Scientist: The target is an antibiotic biosynthesis monooxygenase from Propionibacteriaceae.
Target sequence: MSYQVIAQYRARPDTADQVAELLPRLAAASRTEAGCQAYTVNRDLEDTARFVIVETYRTAEDLATHRETEHFNEIAVGQIIPLLAHREVSAGQLDPV
Starting binder sequence: SELFEKVKDWSPEDRELIIQYELYLLAKKAKSFEEFLEGLTGEQLEFLRRMLREGRARLYKGGKPYSEEEREQMLRDAERAIAAQ

Backbone model:
């Protein structure tokens, strides 16, 4: 079983490229976490201020750990969030099909 | 803070991320746990207590997380500080 996060970011028009540069750094750092099973960053081809991040963790507790890491605090909260106009995050447990 | 005001209308979870980040920065700058606690507002103390009770507050000192014993002492200290308000 795993725990999935889907984060939808909308950068401001003037910050979209900056967000696009920061997200790969956050993804690379997040993949080093023992509990992170996958971390993918997707940019909308038509609306280039929109990003979708798909994350997978072993457990909900590993997601909580992710949100307490230095890279989450320094990159996601300290640098990316100030550049966003909107942020929407959903999370849930994945069952095997 | 300025960041908190920017995101205050987002989700409750997003507001908690900002409070957590502010605590992260204060803990990183503090020379001691006593100095850290003295710098907190009442709202920040309440958030810290909740995070410590949940086992989720990963504060760093010199790049290392505090021990379980240190976290338990932090919880007792935070509860005393809240009670004194």
């Amino acid at each position: 079983m795993s725990y999935q996060v889907i984060a939808q970011y909308r950068a401001r028009p003037d910050t979209a490229d900056q967000v696009a540069e920061l997200l790969p750094r956050l993804a690379a750092a997040s993949r080093t976490e023992a509990g992170c099973q996958a971390y993918t960053v997707n940019r909308d081809l038509e609306d280039t201020a929109r990003f979708v991040i798909v994350e997978t963790y072993r457990t909900a507790e590993d997601l909580a750990t992710h949100r307490e890491t230095e890279h989450f605090n320094e990159i996601a909260v300290g640098q990316i969030i100030p550049l966003l106009a909107h942020r929407e995050v959903s999370a849930g447990q994945l069952d095997p099909v | 803070s300025e960041l908190f005001e920017k995101v205050k209308d987002w989700s409750p979870e997003d507001r908690e991320l900002i409070i957590q980040y502010e605590l992260y920065l204060l803990a990183k700058k503090a020379k001691s746990f006593e100095e850290f606690l003295e710098g907190l507002t009442g709202e920040q103390l309440e958030f810290l207590r909740r995070m410590l009770r949940e086992g989720r507050a990963r504060l760093y000192k010199g790049g290392k997380p505090y021990s379980e014993e240190e976290r338990e002492q932090m919880l007792r200290d935070a509860e005393r500080a809240i009670a004194a308000q």
All structures and binding effects discussed here are computed, not measured, and they may be wrong. The first edit is A78→V, on the binder's helix 5, where A78 has no steady contact with the target. Is binding tightened or loosened?

Colleague: Seemingly neither: predicted binding is about the same, so the starting design stays the reference. V78 has no steady target contact either. The likely reason is simply that a slightly larger greasy side chain changes little where there is no target surface to meet.

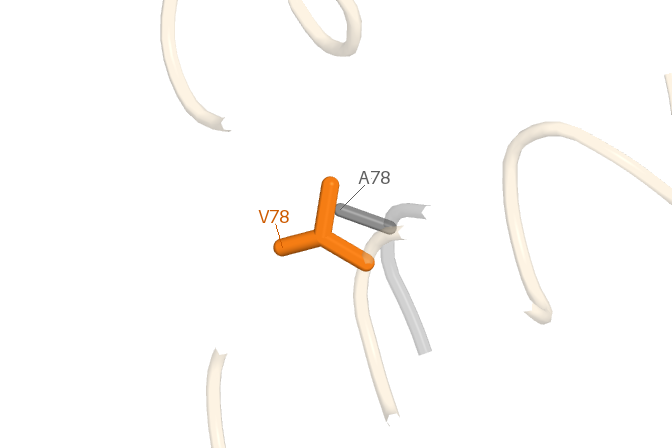
A78→V, with the old side chain in gray and the new one in orange; no residue of the target, which is blue in these close-ups, is near enough to be drawn. Only one of the repeated predictions is pictured each time, with dashes for its possible hydrogen bonds; the description keeps to bonds found in a majority of the models.

Scientist: Next is L3→E, on helix 1. In the reference, the binder's L3 rests against the target's P82. How does the edit look for binding?

Colleague: Unremarkable, with predicted binding unchanged, so L3 stays. E3 only grazes P82, as might be expected when a charged side chain replaces a greasy one beside a proline. Meanwhile the binder's neighboring F4 now reaches the target's V77, I81 and P82. That new greasy contact may make up for what L3 gave, which would fit the level result.

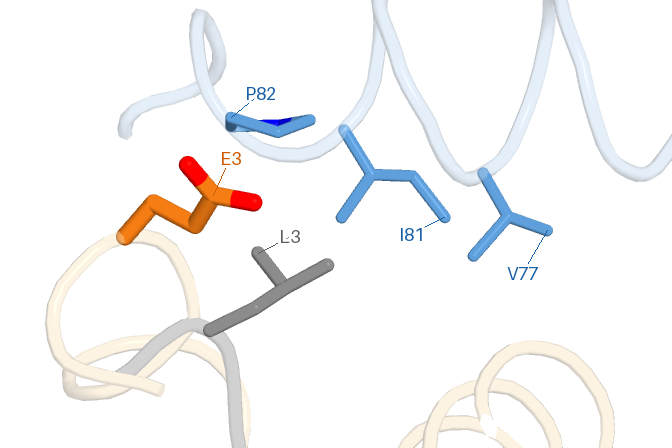
L3→E, shown with the target's V77, I81 and P82.

Scientist: Now M51→R, on helix 4. The binder's M51 has only marginal contact with the target's E68. Is this edit an upgrade over the running best for binding?

Colleague: Yes, it's a predicted upgrade, and R51 is carried forward in the new reference. R51 forms a salt bridge with E68. The binder's R56 also gains contacts: its side chain hydrogen-bonds to the backbone of the target's A64 and to T65, and lies against A64. The likely reason is charge, since a positive side chain suits an acidic neighbor better than a neutral methionine does.

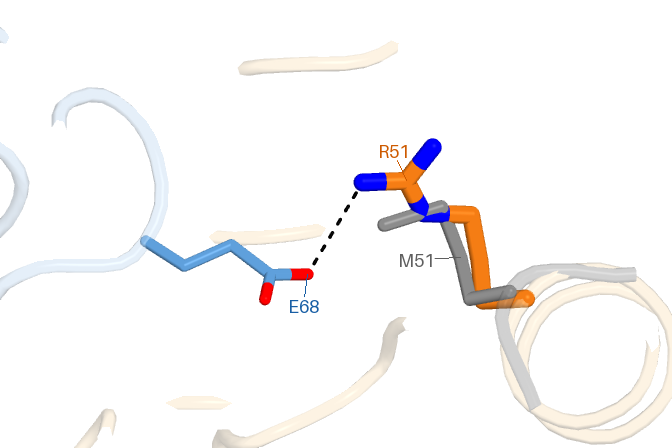
M51→R, shown with the target's E68.

Scientist: With R51 in place, the binder's loop residue R58 forms a salt bridge with the target's E61. Claim: the R58→K variant is a better binder than the reference. Agree or disagree?

Colleague: Disagree; it's predicted to be about equal, and R58 stays. K58 no longer pairs with E61 and makes only slight contact with E68. Both side chains are positive, so the charge facing this acidic stretch is kept, which may be why losing one particular salt bridge costs so little.

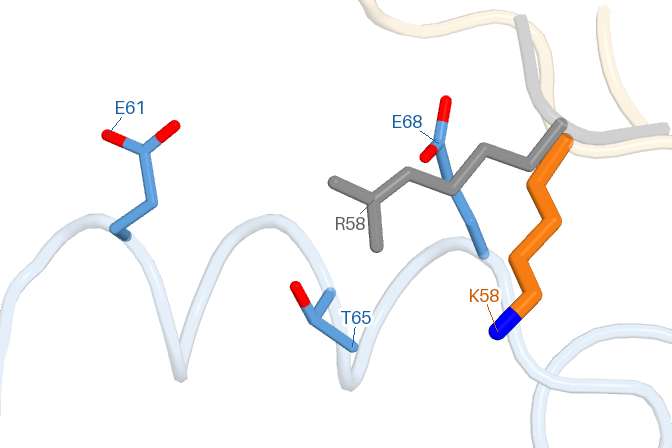
R58→K, shown with the target's E61, T65 and E68.

Scientist: Then L17→V, on helix 2. The binder's L17 sits against the target's F72. Does the edit tighten or loosen binding?

Colleague: Loosened, by the look of the predictions, so L17 stays. V17 still touches F72, but it is a smaller side chain and probably covers that ring less fully. There are changes nearby too. The binder's W10 loses its contact with the target's L84, and Q20 loses its hydrogen bond to N73. The side chain of K6 gains a hydrogen bond to the backbone of L84, apparently not enough to compensate.

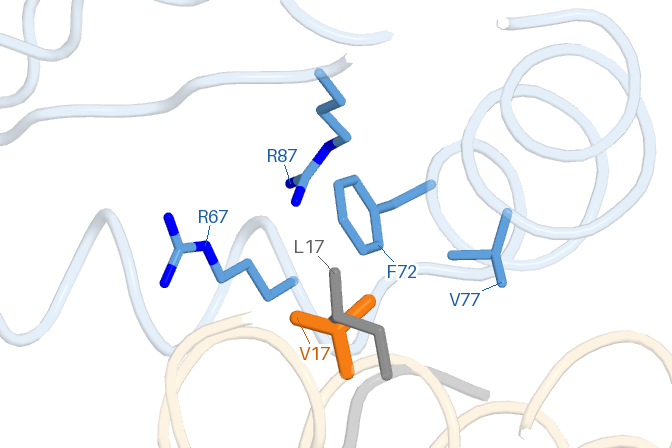
L17→V, shown with the target's R67, F72, V77 and R87.

Scientist: Further along helix 2 is Y24→E. The binder's Y24 lies against the target's E70, N73 and E74, and also hydrogen-bonds to E74. How does this one look?

Colleague: Poor; predicted binding deteriorates by a large margin, and Y24 stays. The model doesn't settle on a dependable position for E24, so there are no new contacts to describe. Charge offers a plain explanation: the edit puts a negative side chain where the target already presents two glutamates, and it removes the tyrosine's ring as well.

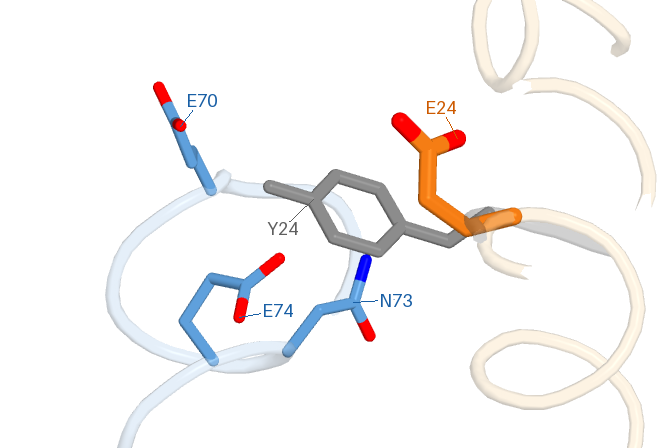
Y24→E, shown with the target's E70, N73 and E74.

Scientist: Back to position 17, this time L17→E. The leucine's partner is again the target's F72, and the target's arginines R67 and R87 are close by. Is the variant an upgrade?

Colleague: No, it's a downgrade, and a large one in the predictions. L17 stays. E17 does form salt bridges with both R67 and R87, and it still touches F72. Even so, binding is expected to suffer badly. A likely reason is that a charged side chain is a poor match for the greasy F72, at a cost the two salt bridges don't repay.

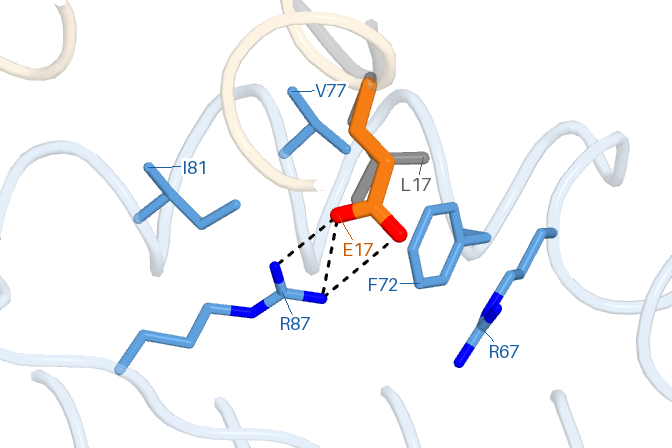
L17→E, shown with the target's R67, F72, V77, I81 and R87.

Scientist: Claim: the Q20→R variant is a better binder than the reference. The binder's Q20, on helix 2, uses its side chain to hydrogen-bond to the backbone of the target's R67 and to N73. Agree or disagree?

Colleague: Disagree; it's predicted to bind worse, and Q20 stays. R20 forms a salt bridge with the target's E68, but both of Q20's hydrogen bonds are gone. The binder's R56 also loses its contact with E68 and its hydrogen bonds to T65 and the backbone of A64. K6 picks up one to the backbone of L84. Since R51 already pairs with E68, another arginine there probably competes for the same charge more than it adds.

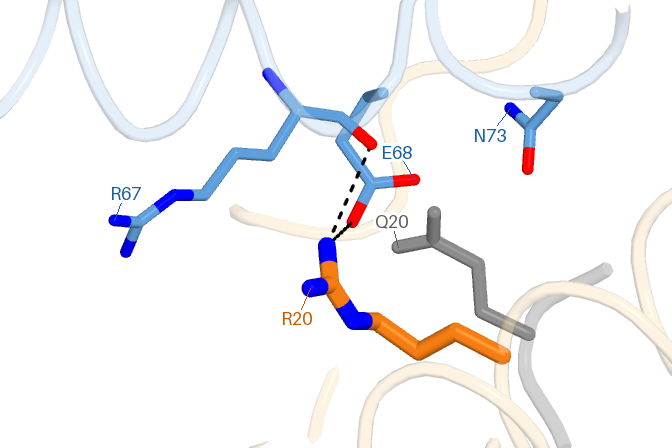
Q20→R, shown with the target's R67, E68 and N73.

Scientist: The binder's Y21, also on helix 2, lies against the target's N73, V77 and G78. With Y21→K, is binding to the target tightened or loosened?

Colleague: Loosened, according to the predictions, so Y21 stays. K21 keeps N73 and V77 but loses G78. Elsewhere, R51 loses its salt bridge with E68, and R56 loses its contacts with A64, while R58 gains one with T65. The simplest inference is that a flexible, charged chain can't replace a broad aromatic ring against this surface.

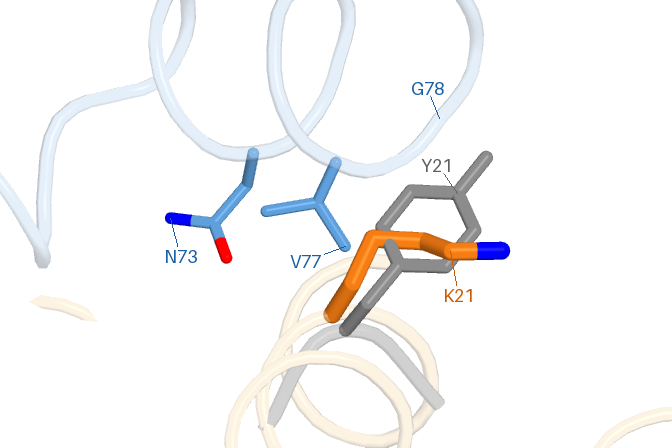
Y21→K, shown with the target's N73, V77 and G78.

Scientist: Position 24 again, now Y24→L. The tyrosine still touches the target's E70, N73 and E74 and hydrogen-bonds to E74. How does a leucine look for binding?

Colleague: Poor; a large loss is predicted, and Y24 stays. L24 keeps only the contact with N73. The hydrogen bond that the binder's A57 makes through its backbone to the target's E68 also disappears. Leucine is greasy but has neither a ring nor a polar group, so it probably can't do both of the tyrosine's jobs.

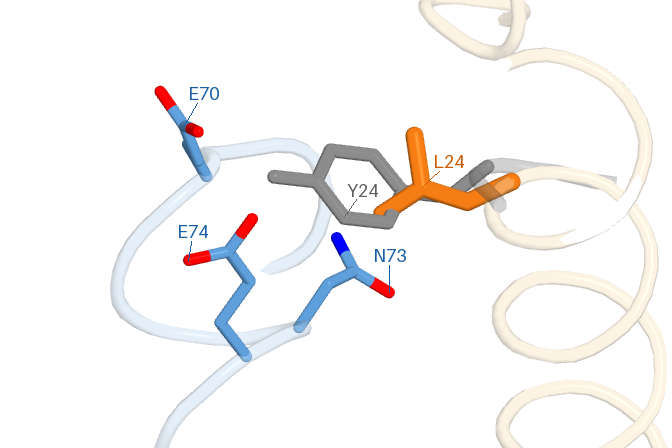
Y24→L, shown with the target's E70, N73 and E74.

Scientist: Next, R58→F in the binder's loop. R58 still has its salt bridge with the target's E61. Is this edit an upgrade over the running best?

Colleague: Yes, it's a predicted upgrade, and F58 joins R51 in the new reference. F58 gives up the pairing with E61 and lies against E68. Around it, the binder's Y60 gains a hydrogen bond to the backbone of E68 and contact with T69, and K6 gains one to the backbone of L84. In exchange, R56 loses its hydrogen bonds to T65 and the backbone of A64, and A57 loses its own to E68. Perhaps the bulky ring helps by covering more surface, but with so much shifting the contacts don't settle it.

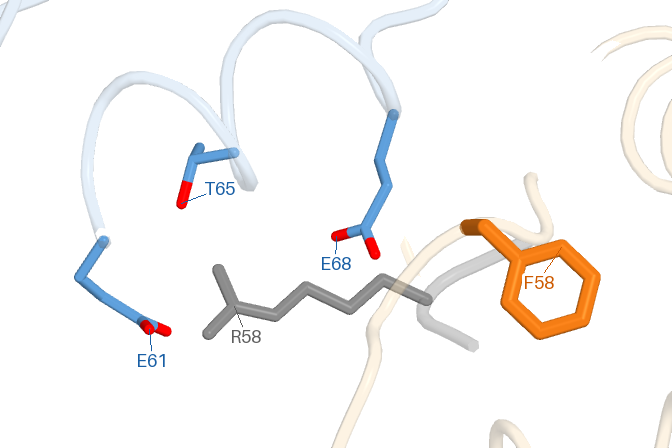
R58→F, shown with the target's E61, T65 and E68.

Scientist: In this new reference, the binder's Y21 still covers the target's N73, V77 and G78. Claim: the Y21→M variant is a better binder. Agree or disagree?

Colleague: Disagree; it's predicted to bind far worse, and Y21 stays. M21 touches only V77. The salt bridge from R51 to E68 is lost, as are K6's hydrogen bond to the backbone of L84 and Y60's contact with E70. Like the lysine tried here earlier, methionine is a slim chain without a ring, which likely leaves part of this surface uncovered.

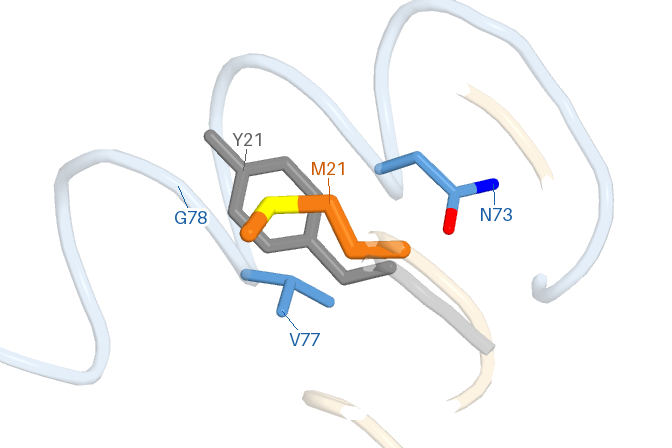
Y21→M, shown with the target's N73, V77 and G78.

Scientist: Now R56→V, in the loop. The binder's R56 forms salt bridges with the target's E61 and E68 and also lies along E68. Does the edit tighten or loosen binding?

Colleague: Loosened, and by a lot, in the predictions. R56 stays. V56 still touches E68, but it has no charge and can pair with neither glutamate. That loss is the likely main cause. The binder's W10 also drops its contact with the target's L84.

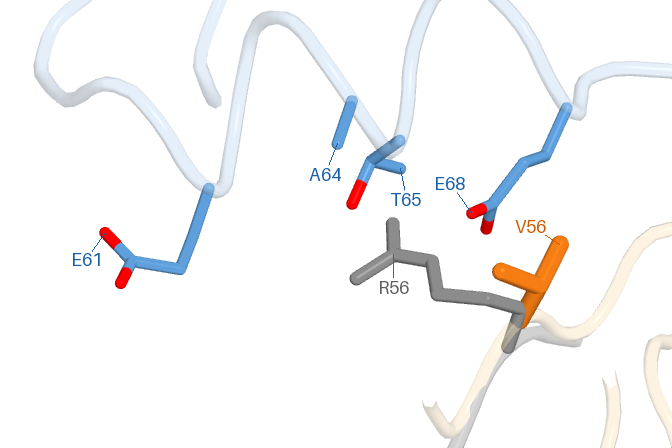
R56→V, shown with the target's E61, A64, T65 and E68.

Scientist: How does F58→Q look for binding? The binder's F58 currently rests on the target's E68.

Colleague: Poor; predicted binding deteriorates, so F58 stays. Q58 touches E68 as well, so the list of contacts alone doesn't explain the drop. A reasonable inference is that glutamine, being smaller and not aromatic, covers less of the surface than the phenylalanine ring.

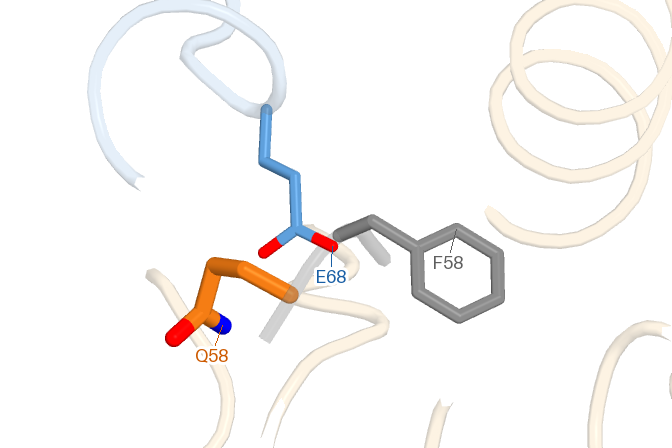
F58→Q, shown with the target's E68.

Scientist: L17→E comes up again, now with R51 and F58 both present. The binder's L17 still sits against the target's F72. Is it an upgrade in this setting?

Colleague: No, it's a downgrade, again predicted to be large, and L17 stays. The contacts repeat too: E17 pairs with the target's R67 and R87 and touches F72. The same inference holds, that a charge beside F72 costs more than the salt bridges return, and the change of background doesn't rescue it.

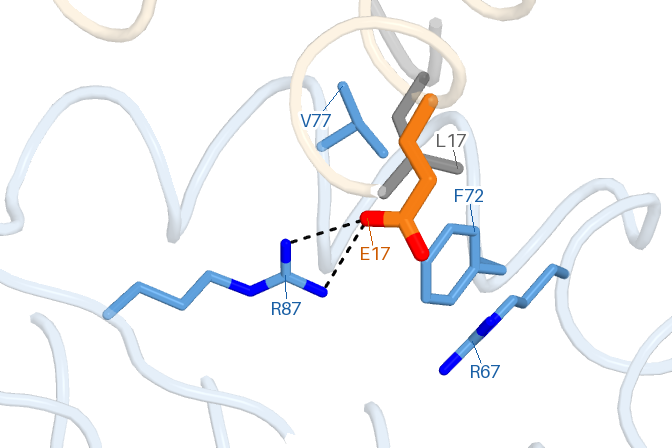
L17→E in the newer reference, shown with the target's R67, F72, V77 and R87.

Scientist: Claim: the I18→L variant is a better binder than the reference. The binder's I18, on helix 2, makes only slight contact with the target's V77 and I81. Agree or disagree?

Colleague: Disagree; it's predicted to bind worse, and I18 stays. L18 has no steady contact with the target. Leucine is as large and as greasy as isoleucine but branches at a different point, so shape may matter here. The contacts lost were slight, though, and don't fully explain the result.

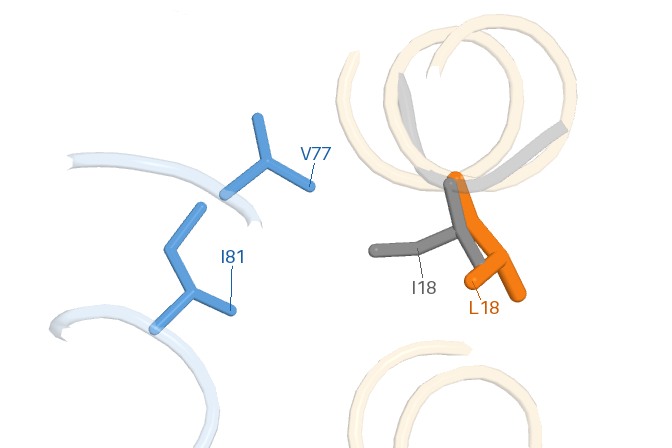
I18→L, shown with the target's V77 and I81.

Scientist: And I18→V at the same position, where the isoleucine just grazes the target's V77 and I81? How does that look?

Colleague: Promising: predicted binding improves, and V18 is carried forward with R51 and F58. V18 has slight contact with V77 and none listed with I81, so the contacts don't account for the gain. Valine is smaller than isoleucine but branches at the same point, which may suit a tight spot; that is only a guess.

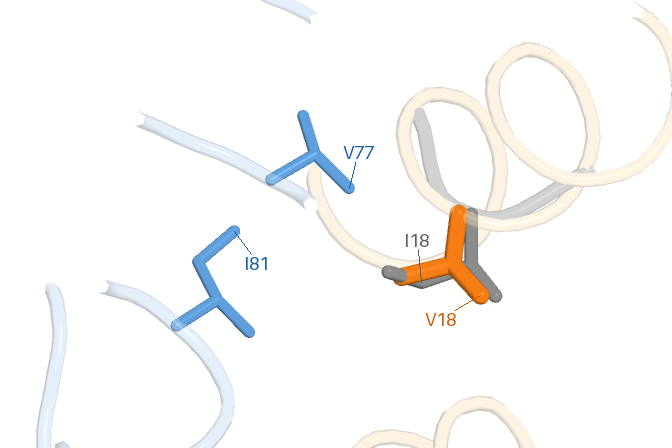
I18→V, shown with the target's V77 and I81.

Scientist: Where does that leave the best design?

Colleague: It carries three edits, M51→R, R58→F and I18→V, and is predicted to bind far better than the starting design.
Final binder sequence: SELFEKVKDWSPEDRELVIQYELYLLAKKAKSFEEFLEGLTGEQLEFLRRRLREGRAFLYKGGKPYSEEEREQMLRDAERAIAAQ

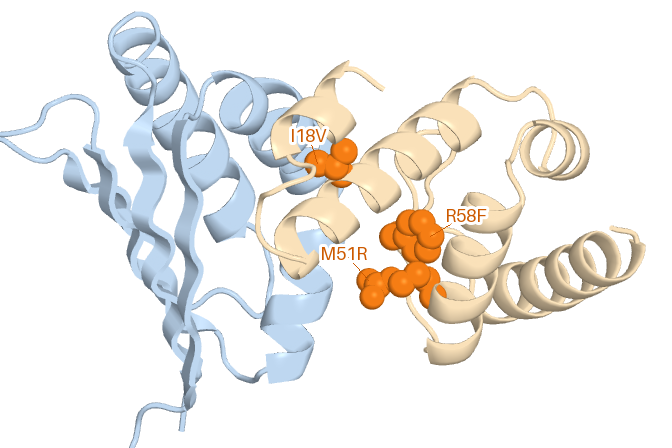
The whole final complex, with the target in pale blue, the binder in pale orange, and the side chains that differ from the start as orange spheres.

Scientist: So what does this target want from a binder?

Colleague: The predictions favor a helix 2 that keeps its large side chains. Position 24 needs a tyrosine, or something else with both a ring and a polar group, to meet the target's E70, N73 and E74; glutamate and leucine both fare very badly. Position 21 also favors tyrosine, over N73, V77 and G78, with lysine and methionine both losing. Position 17 wants leucine against F72: valine is worse, and glutamate much worse despite gaining salt bridges.

The target's acidic stretch, E61 and E68, favors positive charge at positions 51 and 56. More isn't always better, since arginine at 20 loses to glutamine, which hydrogen-bonds to the backbone of R67. At 58, phenylalanine beats arginine and glutamine, while arginine and lysine come out level.

Position 18 favors valine over isoleucine, and isoleucine over leucine, for reasons the contacts leave open. Positions 3 and 78 tolerate the single change tried at each. W10, D14 and K28 also touch the target in the final model, D14 pairing with R87 and K28 with E74, but no edit tests them.

What to avoid, then, is negative charge at 17 or 24, slim chains in place of the tyrosines, and the loss of R56. A new salt bridge isn't proof of a gain: it comes with a better prediction at 51, but with worse ones at 17 and 20.